Engineer: The target is a phage integrase SAM-like domain-containing protein from Bacillaceae: MQLEETIEEYFYHCMDKGFTPKIMKNKRQEIKQIKEFLQEKRGIRELESISVHDLKAYIRLKQKSGLKLEGIVSMWKIIAAFFSWCEKKEYIKENIAKKWKHQRRLIRF

The starting nanobody, numbered sequentially like the target, is: QVQLVESGGGLVQAGGSLRLSCAASGRTFSTLIMAWFRQAPGKEREFVAAVGFAGRTKYADSVKGRFTISRDNAKNTVFLQMNSLKPEDTAVYYCAANDIFKGGFDGGEPDYWGQGTQVTVSS

Predicted complex (target, then binder):
């Protein structure tokens, strides 16, 4: 399943649920950035090709760029919601964002 | 950069049908929402129909039930099937496109426009 197709359906789902324009803007910005990272830096174009290692690499990139812990937590909530929705739709077999339980110490909640 | 080229315009009698095509070409890493707008003489350009990459459609109330938008993602081509045409459908029809991360056309102007194709519906 192509990543962009899934992302577009997710945005329609979010709009149908009545999220505010500000929340939608934040979701669009964060998901755009991770999509660009996956495609340009990891060569990933399909949803099922994304691994825990790719998500971990993205978080480290944002830490290295100077994003503060609070920003990383906010970004992570948006990304995790997308993958949870993908699991509910059965587009992926496992929610790879939940496999990070042991890695969440890097984010320092 | 994306370039949009319309075709299929012309003269048709009221009650008739016409099918417009728009081909997108150029460098694209983005998934496009594709749409048709129209502009009658002396009026502002108005939204007609849009179709997302995943196939979700939206129509202006004035064309619902008469017009059908569709797309071929392999060719980045969008179509507008116009049935039961009325003289008030007379306009220049423009193909337009926007990135899925910019949202729908309600929140801003499309990034890309075609040159337009004339549709004239005679009584």

Analyst: Every structure and binding outcome here is computed rather than measured.

Engineer: Is combining Phe29Val, Thr31Asn and Arg56Glu in the binder predicted to improve binding, or is it a liability?

Analyst: It's a large predicted liability. Beforehand, Phe29 in CDR1 makes no consistent contact, Thr31 rests against target Glu4, and Arg56 in CDR2 lies against target Tyr12. The mutant has no reliable placement. A new negative charge may suit this acidic helix poorly, but no substitution is isolated.

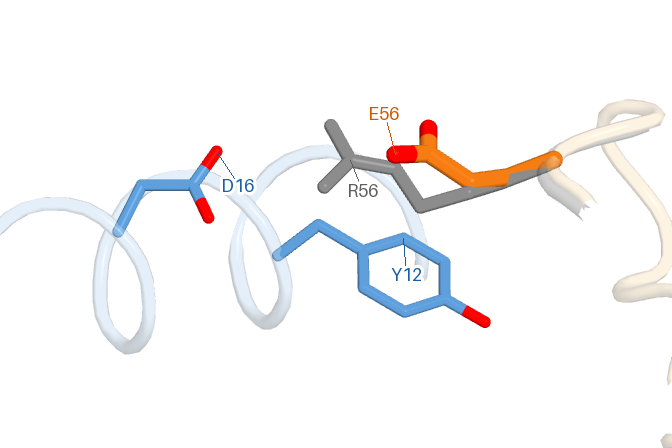
Arg56Glu is overlaid on the earlier pose, with the old side chain gray, the new one orange, and target Tyr12 and Asp16 blue. Each close-up shows one of several predicted models, with close polar atoms joined by dashes; the description keeps to bonds found in a majority of the models.

Engineer: Should Ile33Thr with Phe53Ile bind better or worse than the running best?

Analyst: Better; predicted binding improves, and this becomes the running best. In CDR1, Ile33 only grazes target Glu8, whereas threonine hydrogen-bonds to it. In CDR2, Ile53 keeps phenylalanine's contact with target Glu5 and backbone hydrogen bond to Glu8, and adds packing against Glu8. Binder Thr31 loses target Glu4. Fuller engagement of Glu8 may explain the gain, through either substitution or both.

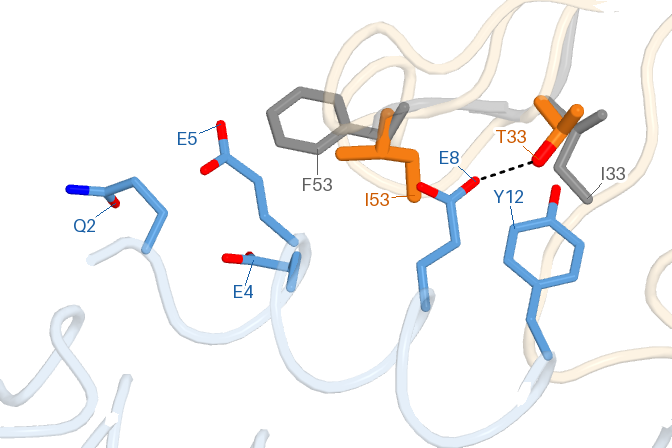
Phe53Ile and Ile33Thr are shown with target Glu4, Glu5 and Glu8.

Engineer: Estimate whether Phe101Glu improves, impairs, or maintains binding.

Analyst: It likely impairs binding, with a large predicted drop. In CDR3, Phe101 nestles among target Ile7, Phe11, Ile31, Lys32 and Lys35. With glutamate, no convincing complex emerges. Despite its lysines, this patch probably needs a nonpolar side chain.

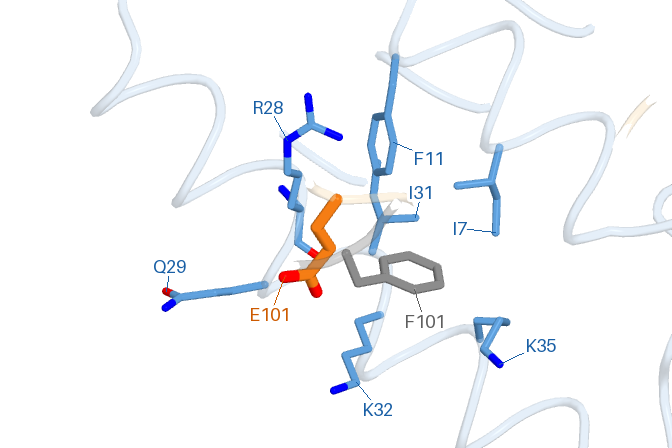
Phe101Glu is overlaid on the earlier pose beside target Ile7, Phe11 and Ile31.

Engineer: Is the Asn98Ile, Lys102Arg and Asp106Glu mutant a weaker or stronger partner?

Analyst: Apparently neither, by prediction, so the running best stays. CDR3 positions 98 and 102 make no consistent contact before or after. Glu106 still lies against target Met15 but lacks aspartate's salt bridge to target Arg28. That bridge may matter little, or the substitutions may offset one another.

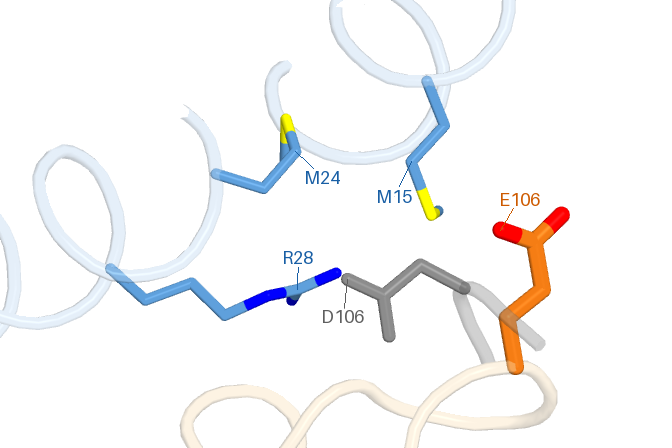
Asp106Glu is shown with target Met15, Met24 and Arg28.

Engineer: Could you check whether Thr33Gly, Ile53Pro and Ile100Phe give the target a stronger partner?

Analyst: No, a far weaker one is predicted, with no dependable pose. All the original residues engage target Glu8, and the backbone of Ile100 in CDR3 also hydrogen-bonds to target Arg28. Glycine removes a hydroxyl, proline removes a backbone donor, and phenylalanine adds bulk. Any of these could be responsible.

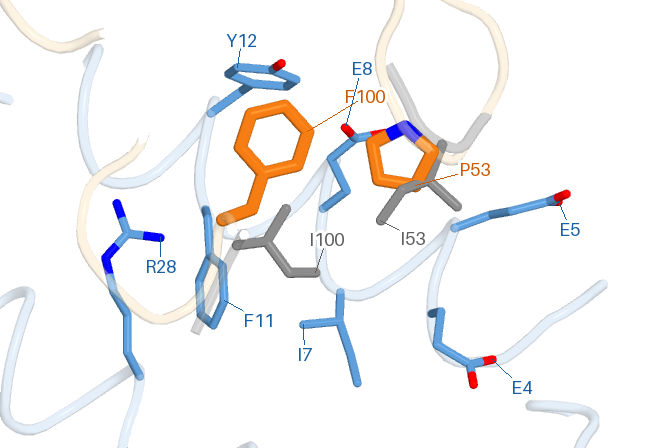
Ile100Phe and Ile53Pro are overlaid on the earlier pose near target Glu5, Glu8 and Arg28.

Engineer: Does Ile53Met reduce binding to the target?

Analyst: Yes, it sharply reduces predicted binding. Binder Ile53 sits against target Glu5 and Glu8, with its backbone bonded to Glu8, while the mutant cannot be placed reliably. Methionine is also nonpolar, so shape and rigidity probably matter here.

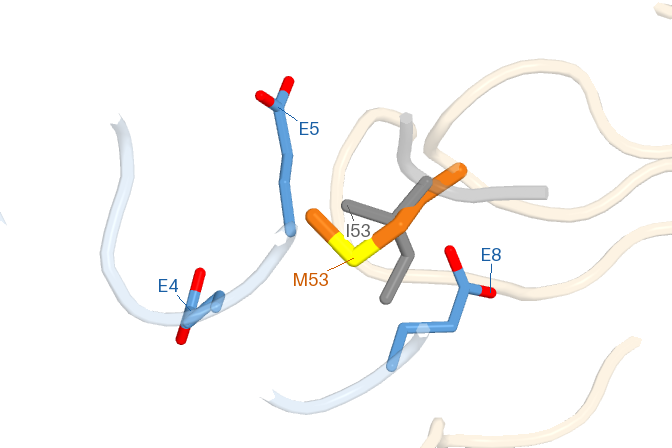
Ile53Met is shown with target Glu4, Glu5 and Glu8.

Engineer: Does Arg56Phe improve predicted binding, or is it a liability?

Analyst: It's a predicted liability. In the running best, Arg56 forms a salt bridge with target Glu9 and leans on target Tyr12. Phenylalanine touches both but cannot pair charges, which plausibly accounts for the loss.

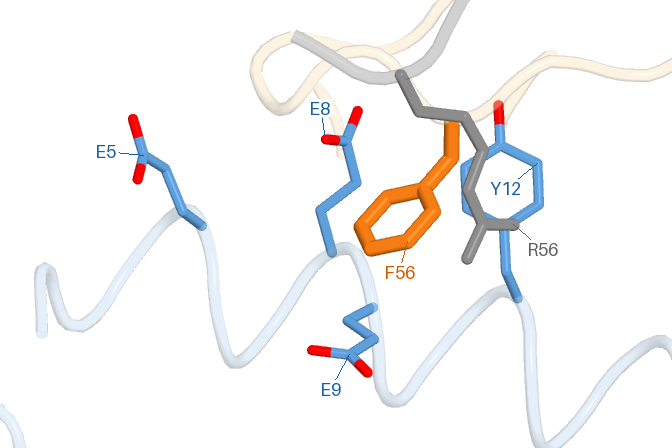
Arg56Phe is shown with target Glu9 and Tyr12.

Engineer: I'm deciding whether to order the Phe101Leu mutant. Should it bind better or worse than the running best?

Analyst: Far better in the prediction, making it the running best. Leucine keeps target Phe11, Ile31 and Lys32, gives up Ile7 and Lys35, and gains Arg28. Neighboring binder Ile100 now reaches target Glu4 but loses its backbone bond to Arg28. The smaller nonpolar side chain may let the loop settle differently, though these exchanges don't explain so large a gain.

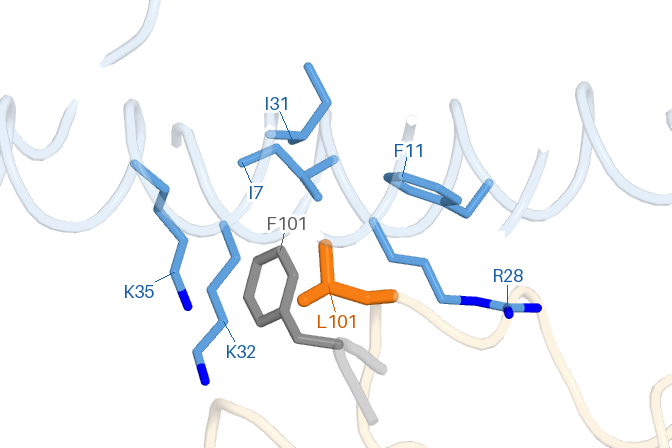
Phe101Leu is shown with target Phe11, Arg28, Ile31 and Lys32.

Engineer: Estimate whether Ile100Ser with Leu101Phe improves, impairs, or maintains binding.

Analyst: The pair is expected to impair it severely. Binder Ile100 lies against target Glu4 and Glu8, and Leu101 fills the patch around target Phe11; the mutant's placement is uncertain. Since earlier designs accommodate Phe101, the small, polar serine is a suspect, but undoing the leucine could also cost a lot.

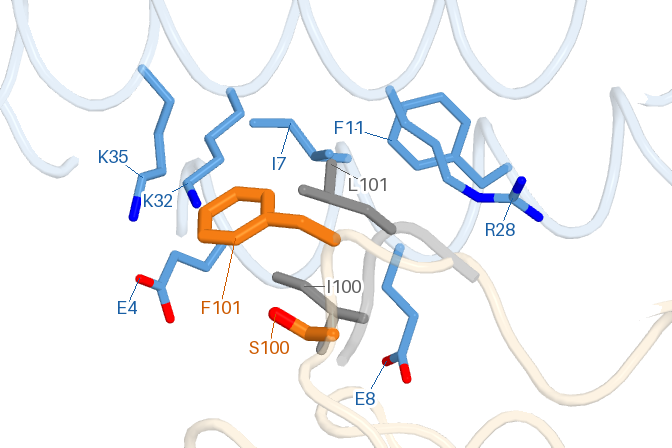
Leu101Phe and Ile100Ser are shown with target Glu4, Glu8 and Phe11.

Engineer: Is the Ile53Thr, Ile100Tyr and Gly104Tyr mutant a weaker or stronger partner?

Analyst: Much weaker, it appears from the prediction, and without a trustworthy pose. Both binder isoleucines contact target Glu4 and Glu8, while Gly104 in CDR3 just brushes target Tyr12. Threonine offers less nonpolar surface, and the tyrosines may crowd the helix, but their effects can't be separated.

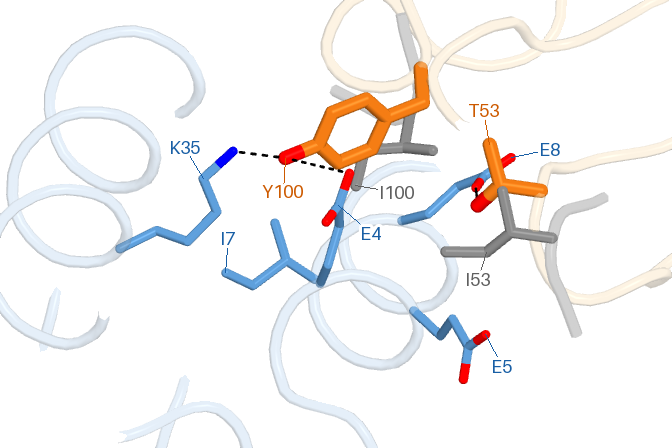
Ile100Tyr and Ile53Thr are shown with target Glu4, Glu5 and Glu8.

Engineer: Could you check whether Arg56Asn gives the target a stronger partner than the running best?

Analyst: No, a far weaker one is predicted, with no clear binding arrangement. Short, neutral asparagine cannot replace the salt bridge to target Glu9 and may also fall short of target Tyr12. That would fit the milder loss with phenylalanine, which retains the packing.

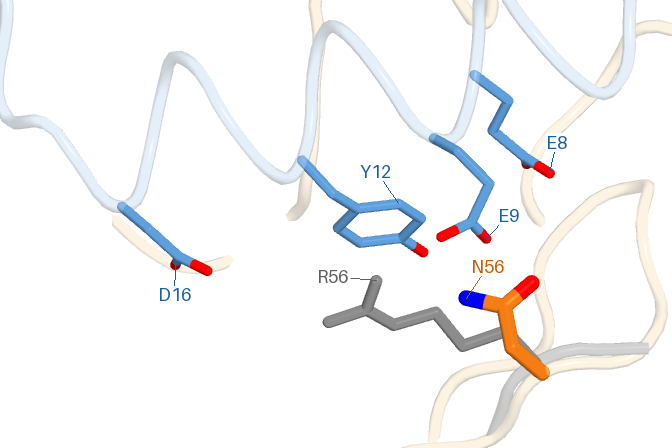
Arg56Asn is overlaid on the earlier pose beside target Glu9 and Tyr12.

Engineer: Does Ile100Val reduce binding to the target?

Analyst: Yes, modelled binding falls steeply. Valine is only a carbon smaller than the isoleucine resting on target Glu4 and Glu8, yet no reliable complex results. Exact reach may matter, although the contacts alone don't account for such a drop.

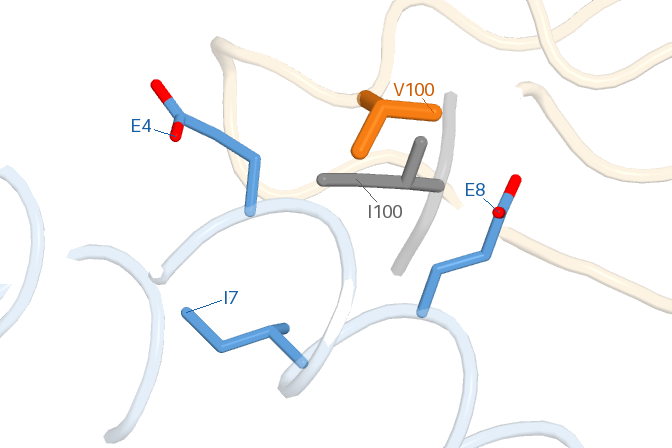
Ile100Val is shown with target Glu4, Ile7 and Glu8.

Engineer: Does Gly103Val improve predicted binding, or is it a liability?

Analyst: It's a major predicted liability. In CDR3, Gly103 skims target Phe11, Tyr12 and Met15. Valine presses against these and Glu8, so added contact need not help. The loop may depend on glycine's small size or backbone freedom.

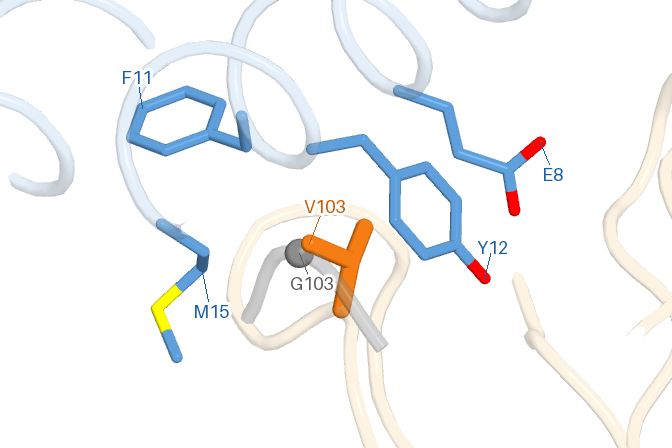
Gly103Val is shown with target Glu8, Phe11, Tyr12 and Met15.

Engineer: Should Leu101Pro with Gly107Leu bind better or worse than the running best?

Analyst: Far worse; predicted binding drops. Binder Leu101 occupies the nonpolar patch and Gly107 in CDR3 lightly touches target Met15, but the mutant finds no convincing fit. Proline may sacrifice that packing, and either substitution could distort the loop.

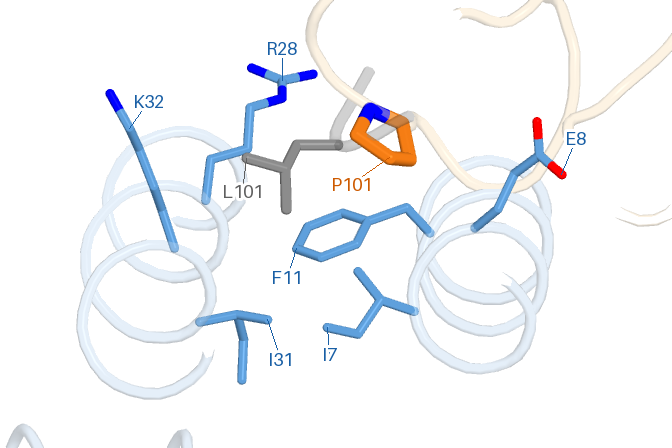
Leu101Pro is overlaid on the earlier pose near target Phe11, Arg28 and Ile31.

Engineer: Estimate whether Ile100Phe with Gly103Leu improves, impairs, or maintains binding.

Analyst: A large impairment is predicted, and the new contacts can't be trusted. Both substitutions add bulk facing the target helix, position 100 at its Glu4 and Glu8, and position 103 near its Phe11, Tyr12 and Met15. The valine mutants suggest that each site is sensitive alone.

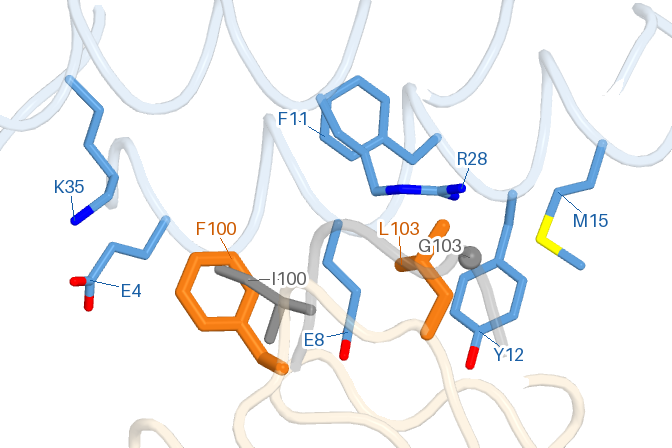
Ile100Phe and Gly103Leu are shown with target Glu8, Phe11 and Tyr12.

Engineer: Is the Leu101Phe, Lys102Arg and Asp106Glu mutant a weaker or stronger partner?

Analyst: Stronger, by prediction, and it becomes the running best. Phe101 keeps leucine's contacts and adds target Ile7 and Lys35, while binder Ile100 also gains Ile7. Lys102 only grazes target Met15 and Arg28; Arg102 lies against Arg28 despite their like charges, as flat arginine groups sometimes can. Position 106 brushes Met15 either way.

Leucine is favored when position 101 changes alone, so context seems to matter. This mutant also differs from the earlier neutral one only in keeping Asn98, suggesting that Asn98Ile masks a benefit there.

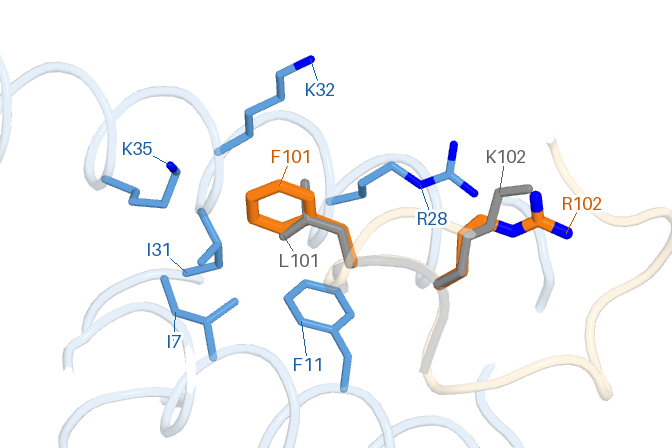
Leu101Phe and Lys102Arg are shown with target Ile7, Phe11, Arg28 and Lys35.

Engineer: Which design comes out best overall?

Analyst: That last mutant, predicted to bind far better than the start. It carries Ile33Thr, Phe53Ile, Lys102Arg and Asp106Glu: QVQLVESGGGLVQAGGSLRLSCAASGRTFSTLTMAWFRQAPGKEREFVAAVGIAGRTKYADSVKGRFTISRDNAKNTVFLQMNSLKPEDTAVYYCAANDIFRGGFEGGEPDYWGQGTQVTVSS

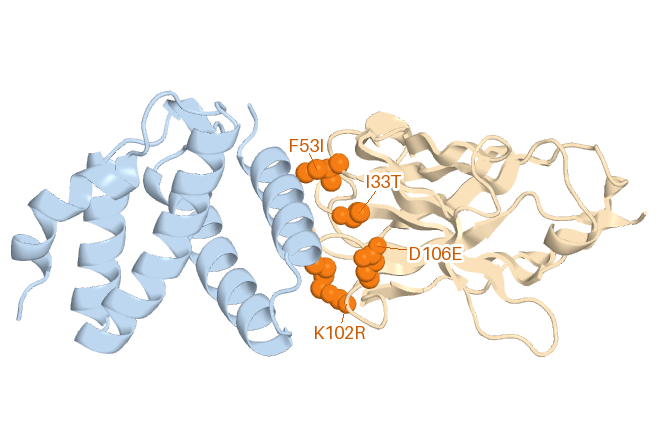
The final complex shows the target in pale blue and the binder in pale orange, with side chains that differ from the start as orange spheres.

Engineer: What does this target want from a binder?

Analyst: The predictions favor a close fit around target Glu8: a hydrogen-bonding threonine at binder position 33, isoleucines at 53 and 100, and a backbone hydrogen bond from 53. At binder position 56 they favor arginine, which both pairs with target Glu9 and lies against Tyr12. Binder Ala54 and Lys58 add packing against target Glu5 and Tyr12, respectively.

For the target patch around Phe11 and Ile31, they favor a sizable nonpolar residue at binder position 101: leucine, or phenylalanine when accompanied by Arg102 and Glu106.

They disfavor negative charge at binder position 101, losing the long positive side chain at 56, and adding bulk at Gly103. Even conservative replacements of the isoleucines, methionine at 53 or valine at 100, carry large predicted costs.